Q: The target is a conserved protein from Sulfolobus acidocaldarius: MSIDKDFLLIQDMILAKTSIEKALLHVNSRNEKTVYSWVQRELSGFFRKYSKNKDLANDIIKIQECISKEDYICLKQQLLSTKKKIEDQIDLLYKSMYRRAS

The starting nanobody, numbered sequentially along its chain, is: QVQLVETGGGLVQAGGSLRLSCAASGSISSDLVIGWFRQAPGKEREFVATIFWSRPIAYYADSVKGRFTISRDNGKNMVYLQMHSLKPEDTAIYYCAALDGFLDTDEEYYEYWGQGTQVTVSS

Predicted complex (target, then binder):
């Protein structure tokens, strides 16, 4: 039961990480005038799914603030920070599952 | 359960200005988002601008950047769309709509809608 929940949560976090990675591809490939619309559109599903998540809700607000200000450096730094947070959560969940299974 | 009422529409000459108002009532959360959408005759409804109720975070469609400003007055429970340099192609019914938790440009996620207010821009 709990093992199944952790596995599903890891898969969910991997999808969240993928969304952030796709947004970072736009940051690295689009010009500064168009990047914000591409990132907003790319992350629409991520924002909807995680806007009430205690660990990610503040990161979502910060990403949207960077987009609103059209602050390229802010946006890139915040996306990298959010990606790191998700990666750390995935690592902790894997460690937790491994310890329980052994 | 948010109720929204638009006011301020009317007839204005090209190059003119107009301010639309959206009065919000009911259960207003700190993460409420108010958006403006518009629908011209024979066209699909399109995104105009959106803003958080409690934060100075806004987002605009490219077609209105630099001409329109969305703002809020929390003391009066109002969101405003200030429109400048109006063009005939801005002629539409303007709707305010509400979404909880995040800014988005897709009308599909907006749960509450006003009845609309007509803006007509003549040349």
């Amino acid at each position: 039961m709990s093992i199944d929940k952790d596995f599903l949560l890891i898969q969910d976090m991997i999808l969240a990480k993928t969304s952030i990675e796709k947004a970072l591809l736009h940051v690295n490939s689009r010009n500064e005038k168009t990047v914000y619309s591409w990132v907003q559109r790319e992350l629409s599903g991520f924002f909807r799914k995680y806007s009430k998540n205690k660990d990610l809700a503040n990161d979502i607000i910060k990403i949207q603030e960077c987009i609103s200000k059209e602050d390229y450096i802010c946006l890139k730094q915040q996306l990298l920070s959010t990606k790191k947070k998700i990666e750390d959560q995935i690592d902790l969940l894997y460690k937790s599952m491994y310890r329980r299974a052994s | 359960q948010v109720q929204l009422v638009e006011t301020g529409g009317g007839l204005v000459q090209a190059g003119g200005s107009l301010r639309l108002s959206c009065a919000a009532s009911g259960s207003i959360s700190s993460d409420l988002v108010i958006g403006w959408f518009r629908q011209a005759p024979g066209k699909e409804r399109e995104f105009v601008a959106t803003i958080f109720w409690s934060r100075p975070i806004a987002y605009y469609a490219d077609s209105v950047k630099g001409r329109f400003t969305i703002s809020r007055d929390n003391g009066k429970n109002m969101v405003y769309l200030q429109m400048h340099s109006l063009k005939p192609e801005d002629t539409a019914i303007y709707y305010c709509a509400a979404l909880d938790g995040f800014l988005d440009t897709d009308e599909e996620y907006y749960e509450y809608w006003g009845q609309g207010t007509q803006v007509t821009v003549s040349s």

A: The structures and binding effects described here, however plausible, are predictions and not measurements.

Q: What does Y109E do in the binder's CDR3?

A: It is predicted to be beneficial, and this variant becomes the working design. Y109 rests against the target's R48; glutamate keeps that contact and adds a salt bridge. The gain may come from the complementary charge, from removing a bulky ring, or from both.

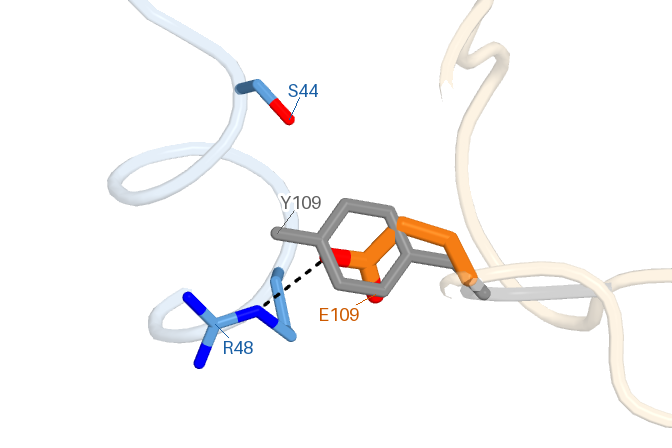
Y109E beside target S44 and R48, with the old side chain in gray, the new one in orange and target residues in blue. Here and below, any dashes link polar atoms that lie close in one sampled model; a bond that most other predictions lack is treated as absent in the text.

Q: And F52L, in CDR2?

A: Predicted affinity falls sharply, so F52 stays. Its ring lies against the target's I61, whereas the leucine variant has no reliable bound arrangement. Leucine is also hydrophobic, which suggests that the ring's size or flat shape matters, whether at the interface or in supporting the binder's loops.

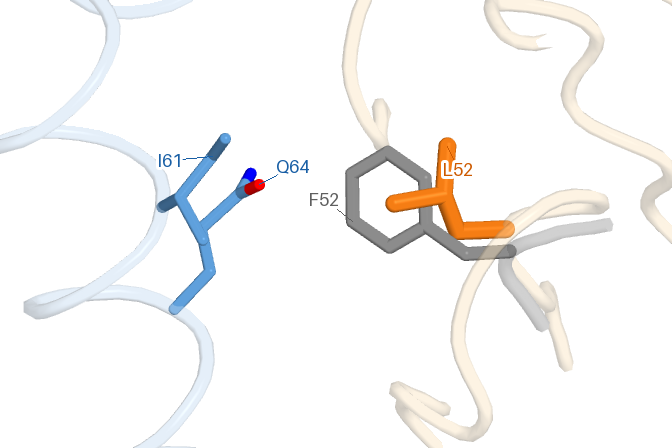
F52L with target I61 and Q64.

Q: What about W53L+F102Y, in CDR2 and CDR3?

A: The modelled interface improves, and both mutations join the working design. Binder position 53 has no consistent target contact before or after. Y102 sits against target F47, R48 and S51 just as phenylalanine does, keeping the ring while adding a hydroxyl. These contacts don't explain the gain, and neither mutation can be credited alone.

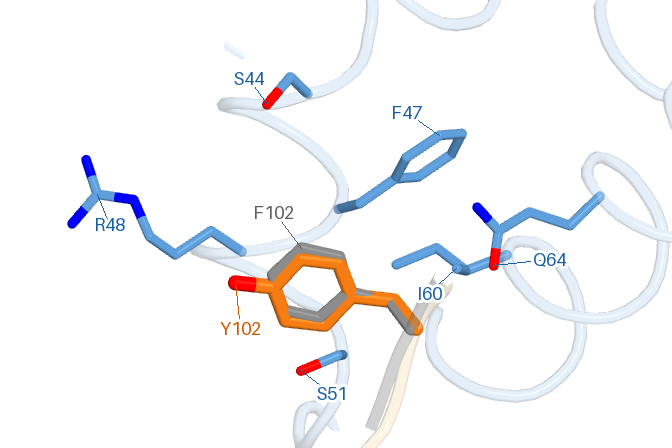
F102Y among target S44, F47, R48, S51, I60 and Q64.

Q: What happens with Y102S?

A: It is expected to hurt badly and is dropped. Where tyrosine covers target F47, R48 and S51, the small serine only grazes F47, S51, I60 and Q64. Hydrogen bonds from binder L103 to target Q40 and binder D104 to target S44 also disappear. Target R48 gains salt bridges with binder D104 and D106 and packing from E109, apparently too little to replace the ring.

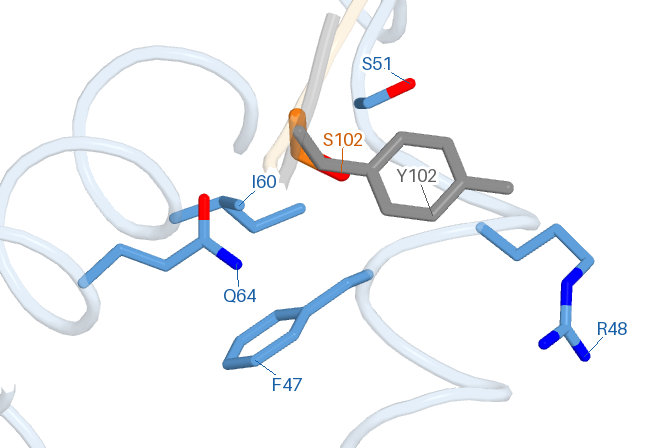
Y102S with target F47, R48, S51, I60 and Q64.

Q: How does Y102V+T105S, both in CDR3, fare?

A: The modelled interface deteriorates markedly, so neither is kept. Valine reaches target F47 and R48 but not S51, and S105 loses threonine's faint contact with target Q40. Binder D104 trades its hydrogen bond to target S44 for a salt bridge with R48, against which binder E109 also settles. The missing ring is the likelier cause, given Y102S, though this pair doesn't isolate it.

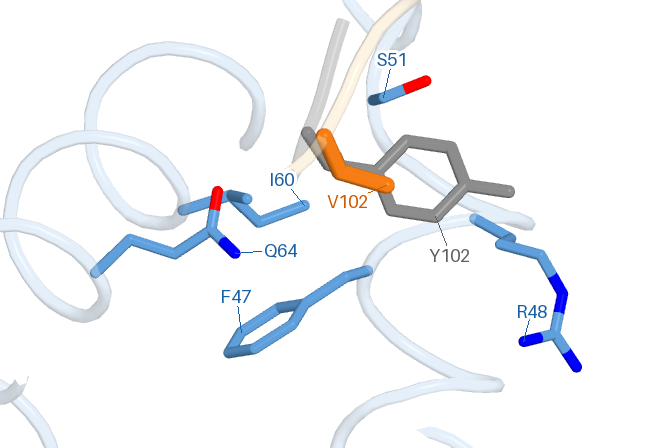
Y102V alongside target F47, R48, S51, I60 and Q64.

Q: Back in CDR2, what does Y59H do?

A: It is predicted to be neutral, and Y59 stays. Tyrosine spans target Q40 and I67, while the smaller histidine reaches only Q40. A new hydrogen bond between binder D62 and target S37 may offset the loss.

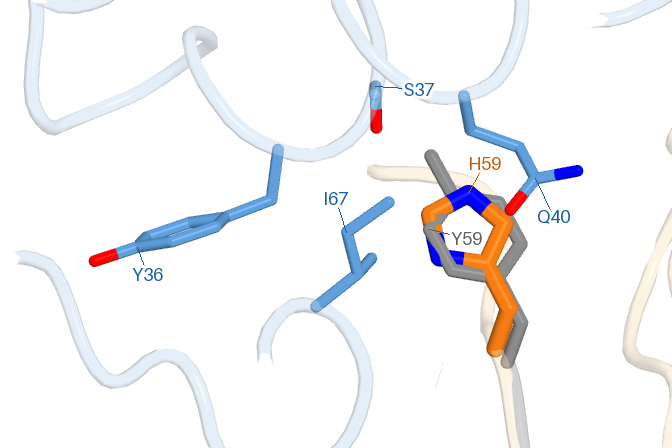
Y59H near target Y36, S37, Q40 and I67.

Q: And D100S+T105S, in CDR3?

A: Predicted affinity holds about steady, leaving the working design as it is. Binder D100 forms a salt bridge with target K52, whereas serine just brushes S51 and K52. Binder position 105 again loses its light touch on target Q40. The binder's D31 now pairs with K52, so one acidic residue may be standing in for another.

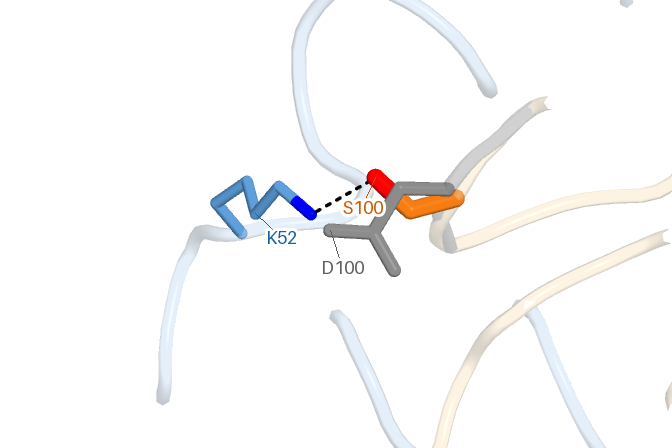
D100S beside target K52.

Q: What comes of F52N+I57L, both in CDR2?

A: The pair is predicted to be strongly deleterious and is discarded. In the working design, F52 meets target I61, and I57 lies along target Q64 and E65. The variant cannot be placed with confidence, so its contacts are unknown. Replacing the ring with a small polar amide could be enough, judging by F52L, but I57L may contribute.

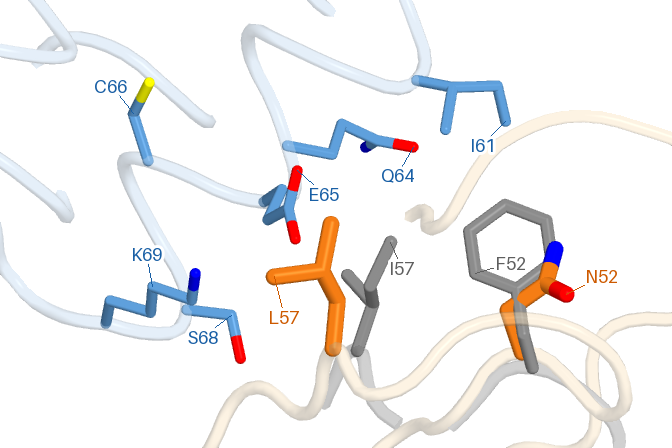
F52N+I57L laid onto the working design's pose, near target I61, Q64, E65 and S68.

Q: How about Y102K, in CDR3?

A: Predicted affinity falls steeply, and tyrosine remains. Lysine reaches the same target residues, F47, R48 and S51, but binder F52 loses contact with target I61 and binder D104 loses its bond to target S44. Target R48 gains a salt bridge from binder D106 and packing from E109. A flexible, positive chain is probably a poor substitute for a ring, particularly beside an arginine.

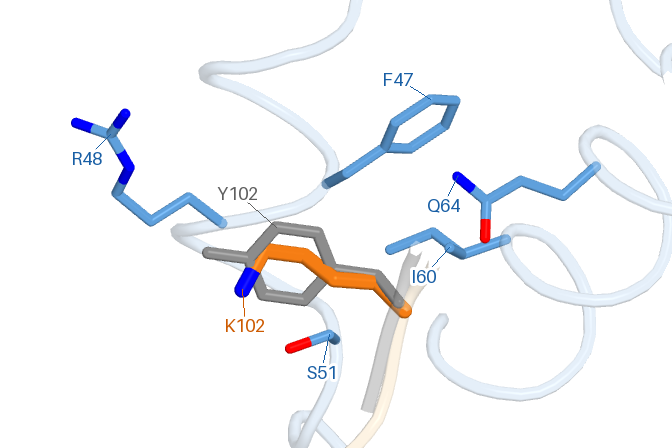
Y102K with target F47, R48, S51, I60 and Q64.

Q: What does F52Q+L103F do across CDR2 and CDR3?

A: It is expected to hurt severely and is not adopted. Binder L103 leans on target Q64, and its backbone hydrogen-bonds to Q40 and Q64. With a bulkier residue there and a polar one replacing the ring beside target I61, no dependable pose emerges. Since F52 changes too, the effect of L103F alone is unknown.

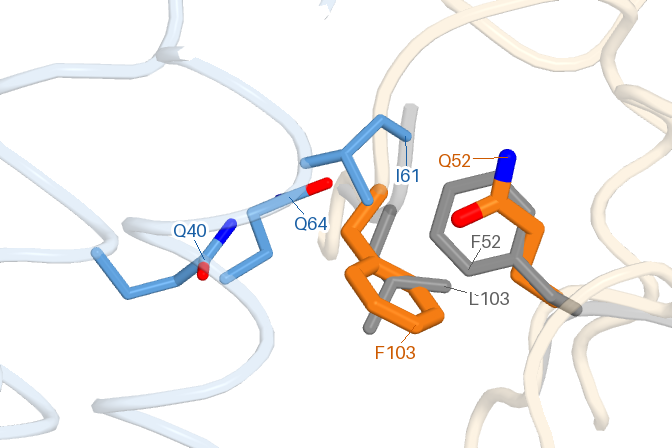
F52Q+L103F superimposed on the working design's pose, with target Q40, I61 and Q64.

Q: And A58T, in CDR2?

A: The modelled interface is about as good as before, so A58 stays. Threonine preserves the backbone hydrogen bond to target S68 and adds another bond to the same residue. That brings no clear benefit, perhaps because it merely replaces bonds to water.

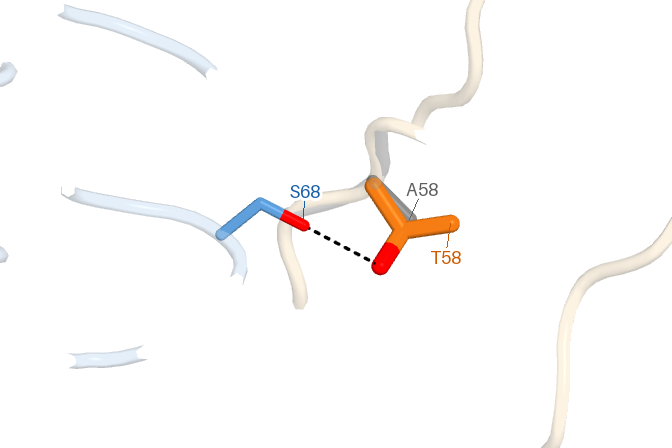
A58T beside target S68.

Q: What about F52V+A58Y, in the same loop?

A: Predicted affinity falls a long way, and both mutations are left behind. The pose is too uncertain to show whether the contact with target I61 or the backbone bond to target S68 survives. Valine's lack of a ring fits the other F52 replacements, although the large tyrosine could add to the damage.

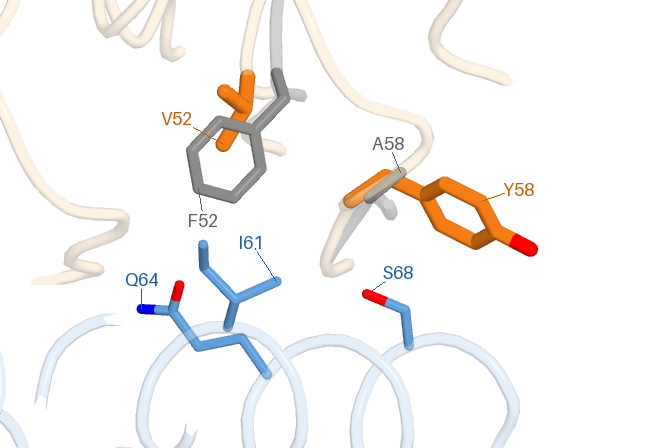
F52V+A58Y with target I61, Q64 and S68.

Q: How does Y59M+L103M, in CDR2 and CDR3, turn out?

A: It is predicted to be neutral and is not carried forward. M59 keeps tyrosine's contacts with target Q40 and I67 and adds Q64. M103 retains leucine's packing and both backbone bonds. Binder E109 gains packing against target R48, while binder F52 and I57 lose their contacts with target I61 and Q64, respectively. Flexible, hydrophobic methionine seems an adequate substitute in this pairing, and F52 may matter for more than touching I61.

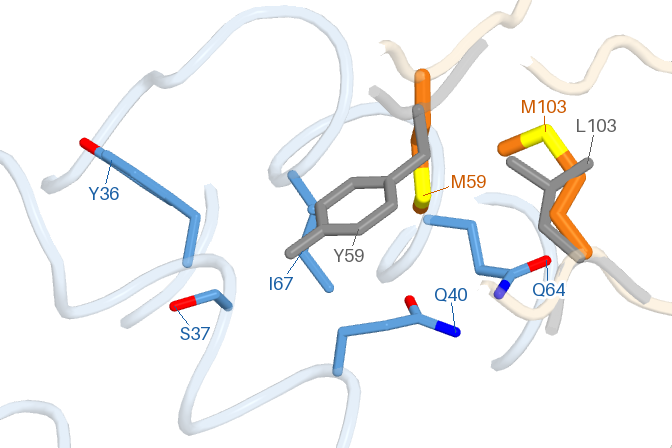
Y59M+L103M among target Y36, S37, Q40, Q64 and I67.

Q: What is the effect of A58F+E109A?

A: Predicted affinity hardly moves, so the working design stands. F58 keeps the backbone bond to target S68, which needs no particular side chain. A109 gives up the salt bridge and scarcely reaches target R48, and binder D104 loses its bond to target S44. Either phenylalanine compensates, or the bridge matters little and Y109E owes its predicted benefit partly to removing tyrosine.

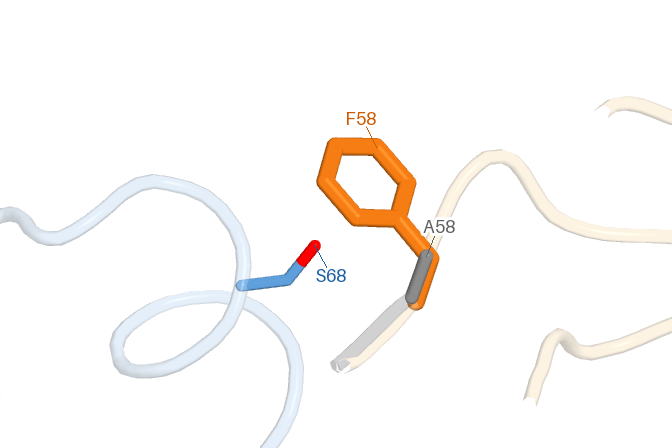
A58F next to target S68.

Q: And D100E+Y102D, in CDR3?

A: The modelled interface deteriorates greatly, and neither is retained. No trustworthy pose shows whether the longer E100 still pairs with target K52. Aspartate at binder position 102 replaces the ring covering target F47, R48 and S51 with a short, charged group that is costly to bury. That is the likelier problem, though D100E is not tested separately.

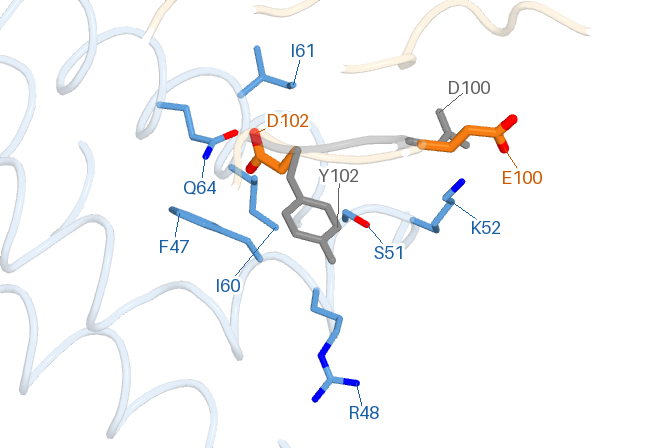
D100E+Y102D overlaid on the working design's pose, near target F47, R48, S51 and K52.

Q: What happens with I57N+Y102A, in CDR2 and CDR3?

A: A large deleterious effect is predicted, so the pair is set aside. Asparagine puts a polar group where isoleucine lies against target Q64 and E65, and alanine removes the ring beside target F47. The new contacts cannot be assigned reliably. Losing the ring could account for the result, leaving the role of I57N open.

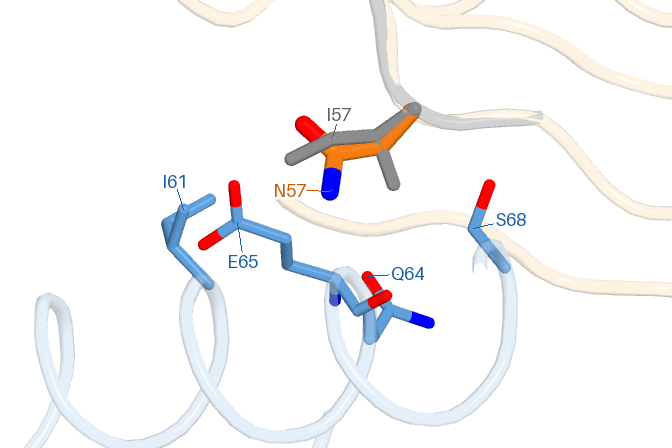
I57N, with the variant laid onto the working design's pose, near target I61, Q64, E65 and S68.

Q: What does S54N do in CDR2?

A: It is expected neither to help nor to hurt, and S54 stays. Neither side chain makes a lasting contact with the target, which probably explains why this polar swap is tolerated.

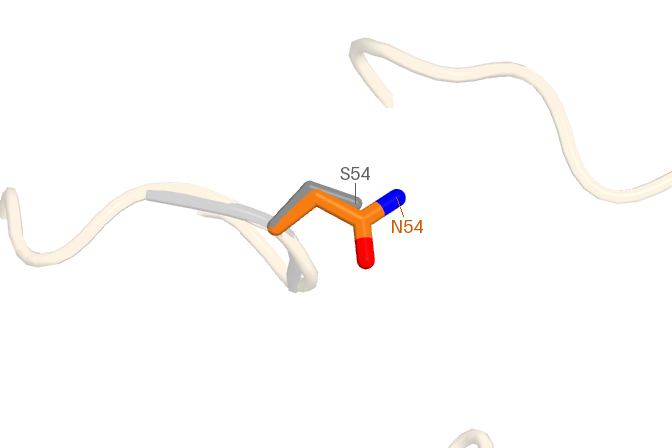
S54N, with no target residue close enough to be drawn.

Q: Which design comes out best overall?

A: The one carrying W53L+F102Y+Y109E. Its interface is confidently modelled and predicted to be far better than that of the starting nanobody: QVQLVETGGGLVQAGGSLRLSCAASGSISSDLVIGWFRQAPGKEREFVATIFLSRPIAYYADSVKGRFTISRDNGKNMVYLQMHSLKPEDTAIYYCAALDGYLDTDEEEYEYWGQGTQVTVSS

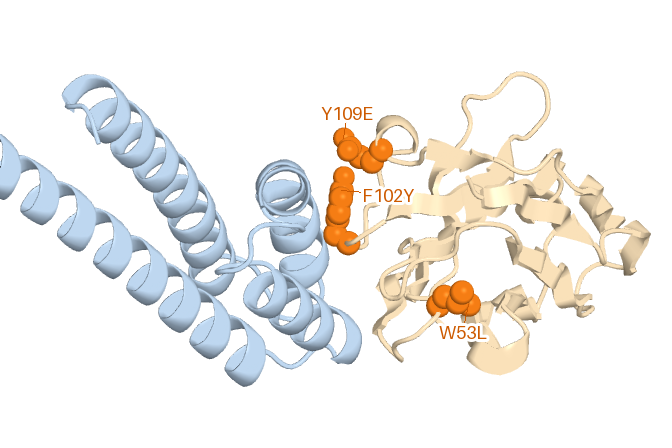
The whole final complex, with the target in pale blue, the binder in pale orange and side chains that differ from the start as orange spheres.

Q: So what does this target want from a binder?

A: The predictions favor two aromatic residues facing this mostly helical site: binder F52 by target I61, and tyrosine or phenylalanine at binder position 102 against target F47, R48 and S51. Every variant lacking either ring is predicted to be far worse, so aliphatic or small polar replacements are best avoided at both, as are charged ones at 102.

Around those rings, the favored design has hydrophobic bulk at binder positions 57, 59 and 103, covering target Q40, Q64, E65 and I67, with binder R55 also against target I61. Histidine is tolerated at 59, as is methionine at 59 and 103 together. Backbone hydrogen bonds link binder position 58 to target S68 and binder position 103 to target Q40 and Q64, and the side chain at 58 appears free to vary.

The modelled polar contacts pair binder D100 with target K52, E109 with target R48, K65 with target E70, and D104 with target S44. Complementary charges suit the site, but the bridges from D100 and E109 can each be lost in a double mutation with little predicted change. The predictions favor preserving the two rings first and adjusting the charges around them afterward.